A binder for this site on a putative tautomerase from Bacillota has to cover methionine, proline, leucine and phenylalanine side chains while accommodating the charges and exposed backbone that lie among them. Most of this mixed surface is made of loops, and the starting design meets it with an 82-residue helical minibinder.

Target sequence: MPFVRVGYMEQQYTEQDLSGISRCIMNALIEHFQVPPKDYFQVFHAHKQSEFYYSSDYLNVPRTDKLLYIQITMGSGRTTEQKKSFYQRLAALISIECKTRPEDVFVTLVETELEDWSFGNGLAQMIL

Starting binder: MSLLQLVRAILFYYRYLIELGASPPEEARRGYEELERAYYAYLDGRIDEEELRRAARAQRPFFAENRYGFMLKELDKFFEEN

Structure prediction before any mutation:
């Protein structure tokens, strides 16, 4: 049950690029986290340069203005190995799709429990 | 979490897999039908709580084999604590 937020700097990606990145994220979620293909909840946020900050080289990772901030809120229970394989696969897929360097793929996972989701109507559908 | 809440969460997760296109859906449909039958049998007084508990536990292999870690964790948490 993933919810994806992607932050990027305006004008660094076309609409076609963003559509491709969206599919890359979904394919990695399906392949590594067994997400059903129709469980597709993503938003993309373009930021002005004055609203988009990053370390240029923290951990010896050179970053550019094409940096993608990818935050995925999801159910808990994936293993460390599943997460490691997901990070590797996602960076590879995006690099092929958009020629984005793997160094510009920044990912965080936010794990949640059954009670942390309302899919609408003010209900916690998983703990009714 | 109560046993009934766990059973309803498992039934929800089966429907989630089926409706959102997990492939192939046949195992999830079989698991749903099996647990749903036990759930209604319990509500009707045809089986007792221990039988419903066994039916819920019986769903674990499906989640483990298919690497559905979220529900697997909930199942293990419930049955380790209870």
């Amino acid at each position: 049950m993933p919810f994806v937020r992607v932050g990027y700097m305006e004008q660094q990606y076309t609409e076609q690029d963003l559509s491709g990145i969206s599919r890359c994220i979904m394919n990695a979620l399906i392949e590594h986290f067994q997400v059903p293909p129709k469980d597709y909840f993503q938003v993309f946020h373009a930021h002005k340069q004055s609203e988009f900050y990053y370390s240029s080289d923290y951990l010896n990772v050179p970053r550019t203005d094409k940096l993608l901030y990818i935050q995925i809120t999801m159910g808990s229970g994936r293993t460390t190995e599943q997460k490691k394989s997901f990070y590797q696969r996602l960076a590879a897929l995006i690099s092929i799709e958009c020629k984005t360097r793997p160094e510009d793929v920044f990912v965080t996972l936010v794990e949640t429990e059954l009670e942390d989701w309302s899919f609408g109507n003010g209900l916690a559908q998983m703990i009714l | 979490m109560s046993l009934l809440q766990l059973v309803r969460a498992i039934l929800f997760y089966y429907r989630y897999l089926i409706e959102l296109g997990a492939s192939p859906p046949e195992e999830a449909r079989r698991g749903y039908e099996e647990l749903e039958r036990a759930y209604y049998a319990y509500l009707d007084g045809r089986i007792d709580e221990e039988e419903l508990r066994r039916a819920a536990r019986a769903q674990r292999p499906f989640f483990a084999e298919n690497r559905y870690g979220f529900m697997l964790k909930e199942l293990d948490k419930f049955f380790e604590e209870n």

All structures and effects described here are computational predictions, judged at the binding interface and not measured.

In the binder's first helix, R8 hydrogen-bonds to the backbone of target L128, and F12 rests against target F119, Q125 and M126. Binder Y16 and L20 meet the target loop running from P36 to D39, and binder loop residues R67 and Y68 lie against target Q34. From the fourth helix, F70, K73 and E74 cover the region around target S76, E113 and L114. This design is the first lead, and each variant is built on whichever design is the current lead.

If the binder undergoes L20Y and F70I together, its complex with the target is predicted to form far less readily. In the lead, L20 lies against target P36, K38 and D39, while F70 covers target M1, G75, S76, E113 and L114. The variant cannot be placed reliably on the target, and the damage cannot be assigned to either substitution alone.

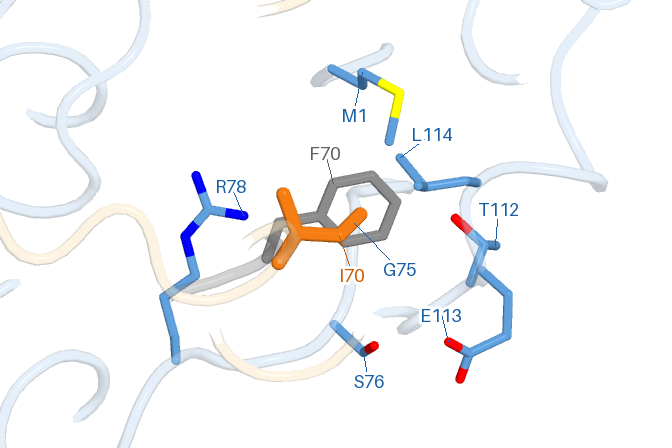
F70I is shown with the old side chain in gray, the new one in orange and target residues, including M1, S76, E113 and L114, in blue. Each close-up shows one of several predicted models, with close polar atoms joined by dashes; the description keeps to bonds found in a majority of the models.

Once S2T and L20N are introduced, the binder is expected to bind far more loosely. Binder S2 has no lasting contact with the target, whereas L20 supplies both packing and a backbone hydrogen bond to target K38. That makes the polar asparagine the likelier cause, but the substitutions are not separated and no dependable bound structure emerges.

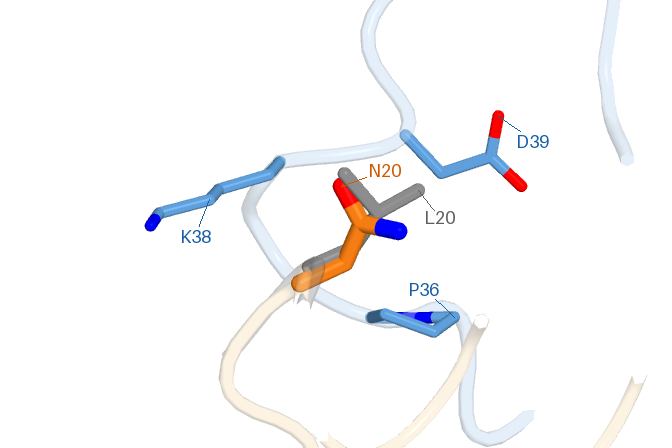
L20N is shown beside target P36, K38 and D39.

The R67Q variant is a keeper, predicted to bind the target better. Both arginine and glutamine lean on target Q34 from this binder loop. The substitution removes a positive charge and shortens the side chain, but the contacts do not explain the gain. This variant becomes the current lead.

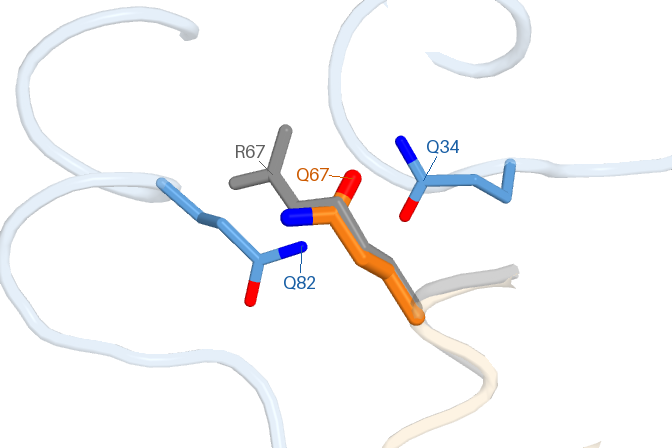
R67Q is shown near target Q34 and Q82.

The F12L variant is predicted to bind far less avidly than the current lead. Leucine still reaches target Q125 and M126 but loses target F119. Hydrophobic character alone seems insufficient here, and the reach and flat face of the phenyl ring probably matter for meeting the target's own aromatic side chain.

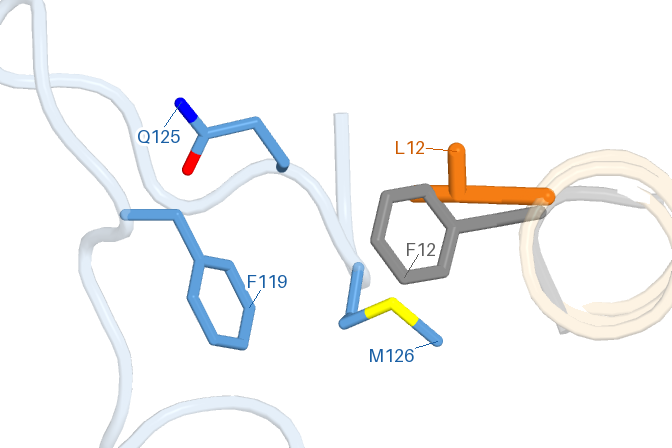
F12L is shown with target F119, Q125 and M126.

Grafting L20G onto the current lead improves its modelled grip on the target. Glycine gives up leucine's packing against target P36, K38 and D39 but retains the backbone hydrogen bond to K38. Meanwhile, binder L17 gains contact with target P36, and binder F70 with target M126, so removing the side chain may let the binder settle more snugly. L20G is carried forward with R67Q.

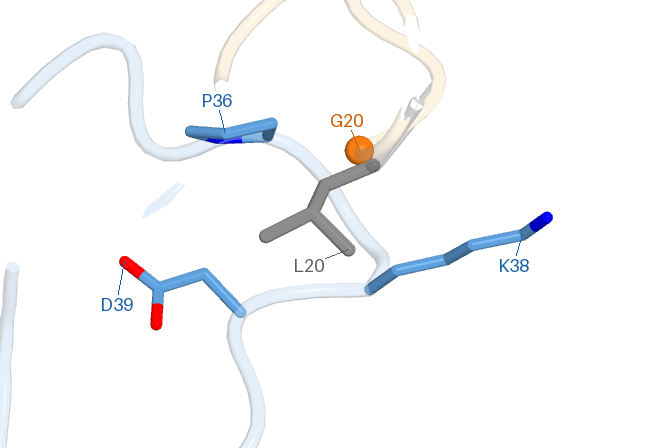
L20G is shown beside target P36, K38 and D39.

According to the prediction, E74D makes the binder no better or worse at holding the target. Either acid touches target L114 and sits close to the negative charge of target E113, so shortening the side chain presumably leaves that repulsion unresolved. Elsewhere, binder Y13 and K73 gain packing against target M126 and S76, respectively, while binder L17 loses target P36. The lead keeps E74.

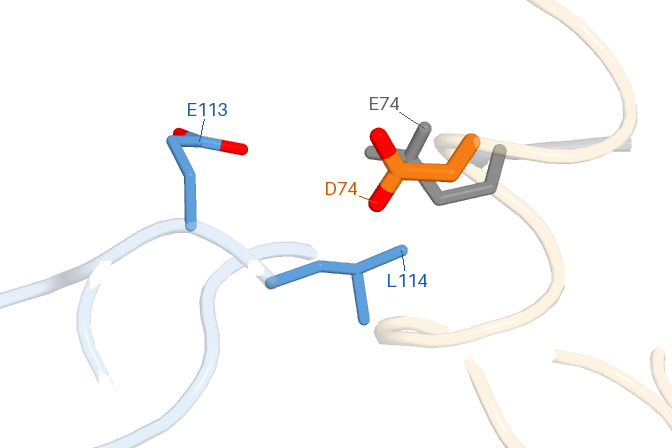
E74D is shown with target E113 and L114.

If the binder undergoes A22T, the complex is expected to form about as readily as before. Alanine and threonine both only graze target P36 and P37 from this binder loop. The added hydroxyl and methyl groups find no new partner, and A22 stays.

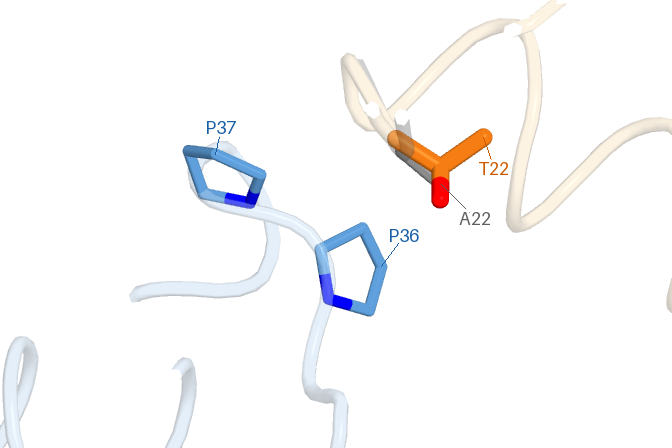
A22T is shown near target P36 and P37.

With F70G in place, the binder is predicted to bind far more loosely. The ring's packing against target G75, S76, E113, L114 and M126 gives way to a backbone hydrogen bond with S76. Binder F12 also loses target F119, although binder Y13 gains target M126. The new bond apparently cannot replace a broad buried surface, which may also steady the first helix's contacts.

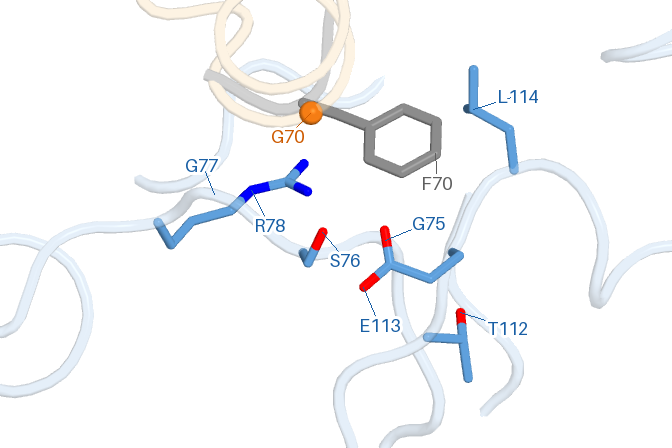
F70G is shown among target residues including G75, S76, E113 and L114.

The Q67R variant brings no predicted gain and no loss. The restored arginine lies against target Q34, just as glutamine does. Glutamine's earlier advantage therefore does not reappear now that the binder carries G20, which argues against a firm preference at this position. The lead retains Q67.

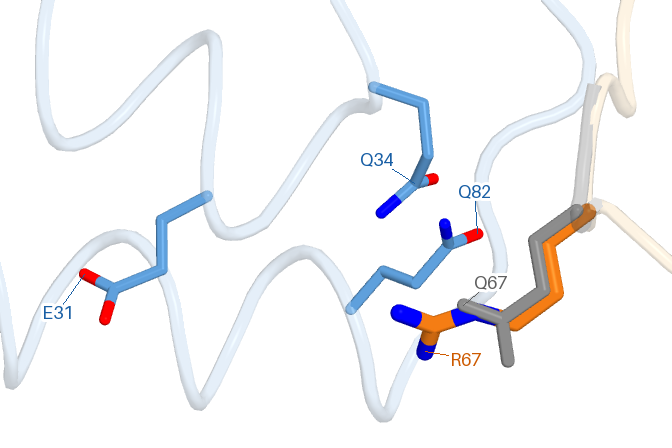
Q67R is shown near target E31, Q34 and Q82.

The G20Q variant is expected to bind far less avidly than the current lead. Glycine bonds through its backbone to target K38, whereas the glutamine variant yields no trustworthy bound arrangement. A long polar side chain may disturb this close approach, though size alone cannot be the reason, since the starting design accommodates leucine.

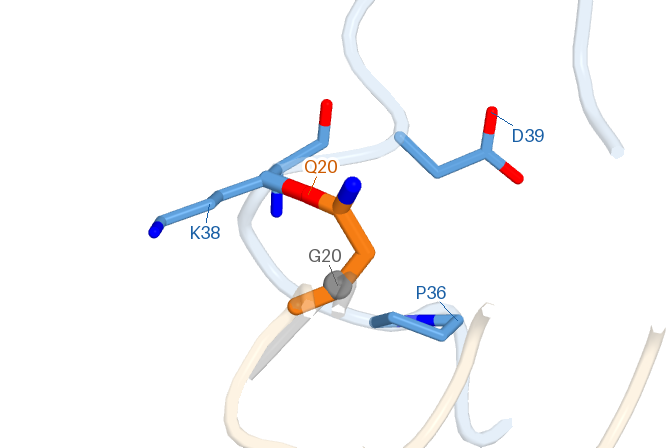
G20Q is shown beside target P36, K38 and D39.

Grafting F12I onto the current lead greatly loosens its predicted grip. Isoleucine keeps target M126 but trades F119 and Q125 for I127 and L128. Binder Y13 and Y16 pick up target M126 as binder F70 loses it, binder A22 replaces L17 against target P36, and binder E74 leaves target L114. Both aliphatic replacements for F12 miss target F119, which supports the inference that the aromatic pairing matters.

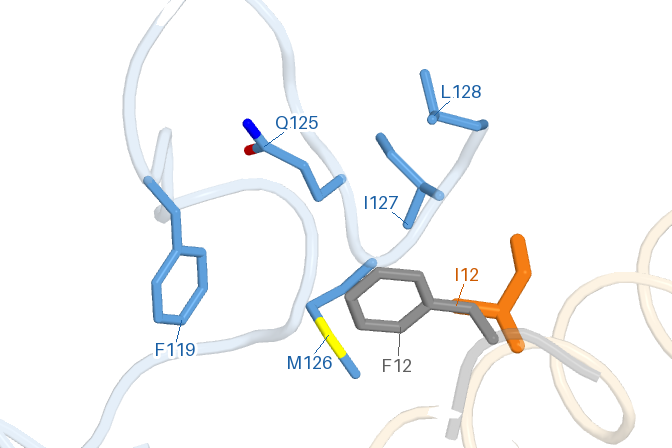
F12I is shown with target F119, Q125, M126, I127 and L128.

According to the prediction, A9L leaves the binder about equally able to hold the target. Alanine only brushes target M126, while leucine makes fuller contact with it and reaches target L114. The added hydrophobic packing brings no clear benefit, for reasons the contacts do not reveal, and A9 stays.

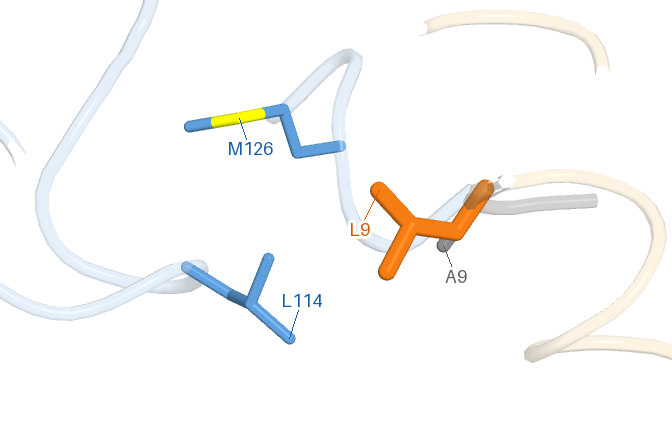
A9L is shown with target L114 and M126.

If the binder undergoes G20V, its complex is predicted to form far less readily. No reliable placement is found, so the fate of the backbone bond to target K38 is unknown. Valine branches close to the backbone and may suit this end of the first helix poorly, in a way that glycine and leucine avoid.

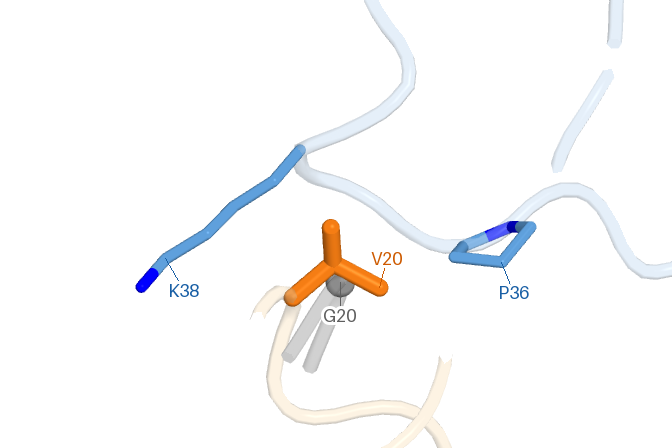
G20V is shown beside target P36 and K38.

Once Y16R is introduced, the binder is modelled as binding more loosely. Tyrosine lies against target M1, P36 and D39 and hydrogen-bonds to D39. Arginine keeps the M1 contact and forms a salt bridge with D39, but no longer covers P36. Binder L17 also loses target P36, and binder F70 loses target M126. Charge pairing seems a poor exchange for a ring that both packs and positions a hydroxyl, so Y16 stays.

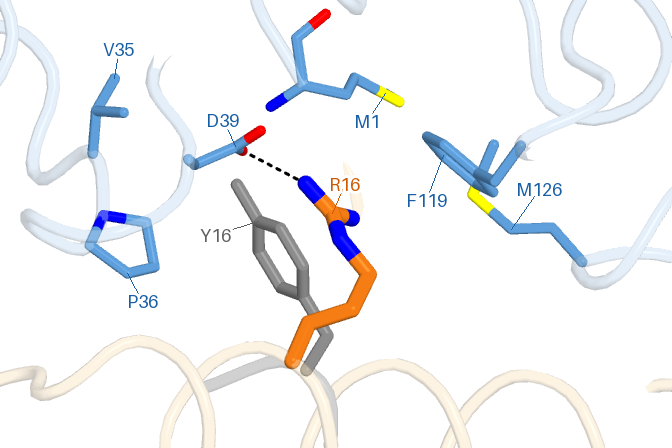
Y16R is shown among target residues including M1, P36 and D39.

The L75T variant offers neither gain nor loss in predicted binding. Neither side chain makes sustained contact with the target from this position in the fourth helix. Binder F70 loses its contact with target M126 at no evident cost, and the lead keeps L75.

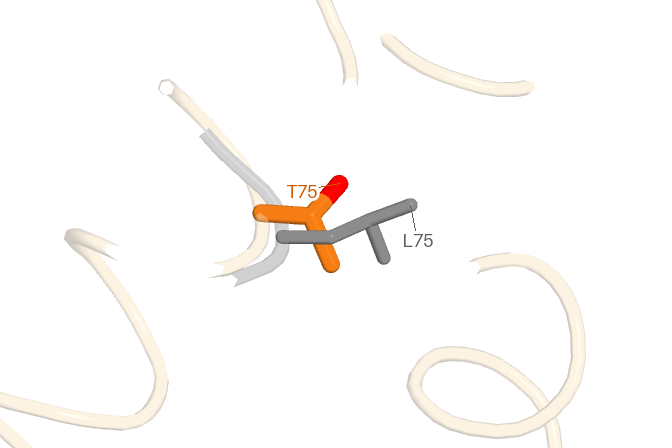
L75T is shown with no target residue close enough to be drawn.

The variant combining G69A and K73Y is predicted to bind more avidly than the current lead. Where glycine only skims target S76 and G77, alanine rests against G77 and R78, and it may also stabilize the fourth helix. Binder K73 hydrogen-bonds to target S76 and forms a salt bridge with target E113, whereas tyrosine lies across S76, G77 and E113 and hydrogen-bonds to E113. Binder K77 takes over the salt bridge, binder F70 gains target T112, and binder A22 replaces L17 against target P36. Added packing with the charge pairing preserved could explain the gain, though neither substitution can be credited alone. Both are kept.

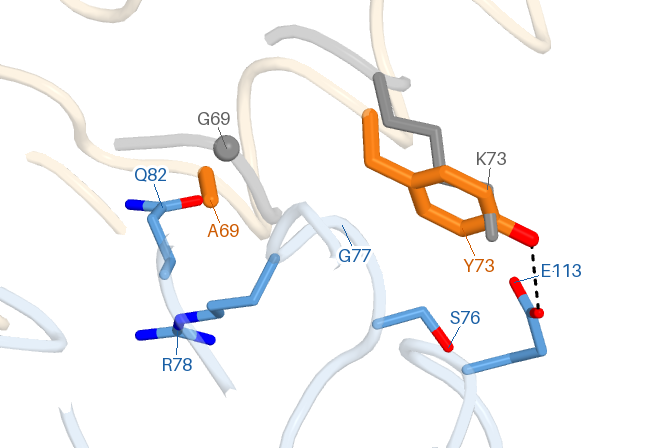
G69A and K73Y are shown with target S76, G77, R78, Q82 and E113.

The best design overall carries L20G, R67Q, G69A and K73Y. It is predicted to bind far better than the starting design, and its interface is modelled with confidence.

Final binder: MSLLQLVRAILFYYRYLIEGGASPPEEARRGYEELERAYYAYLDGRIDEEELRRAARAQRPFFAENQYAFMLYELDKFFEEN

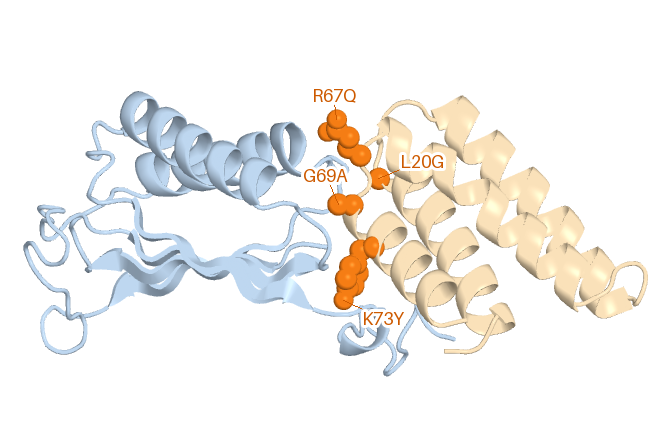
The final complex is shown with the target in pale blue, the binder in pale orange and the side chains that differ from the start as orange spheres.

The predictions favor an interface carried by aromatic binder residues: F12 against target F119, Q125 and M126, Y16 covering target M1 and P36 while bonding to D39, and F70 spanning the surface from target G75 and S76 to L114. At binder position 20 they favor glycine, with its backbone bonded to target K38. In the fourth helix they favor A69 and Y73 together over the target's S76 to R78 loop, with binder K77 pairing with target E113. The substitutions tried at binder positions 9, 22, 74 and 75 make little difference, and the preference for Q67 is uncertain. The changes to avoid are leucine or isoleucine at binder position 12, arginine at 16, glutamine or valine at 20, and loss of the ring at 70. Tyrosine and asparagine at 20 are also suspect, although each appears only alongside another substitution.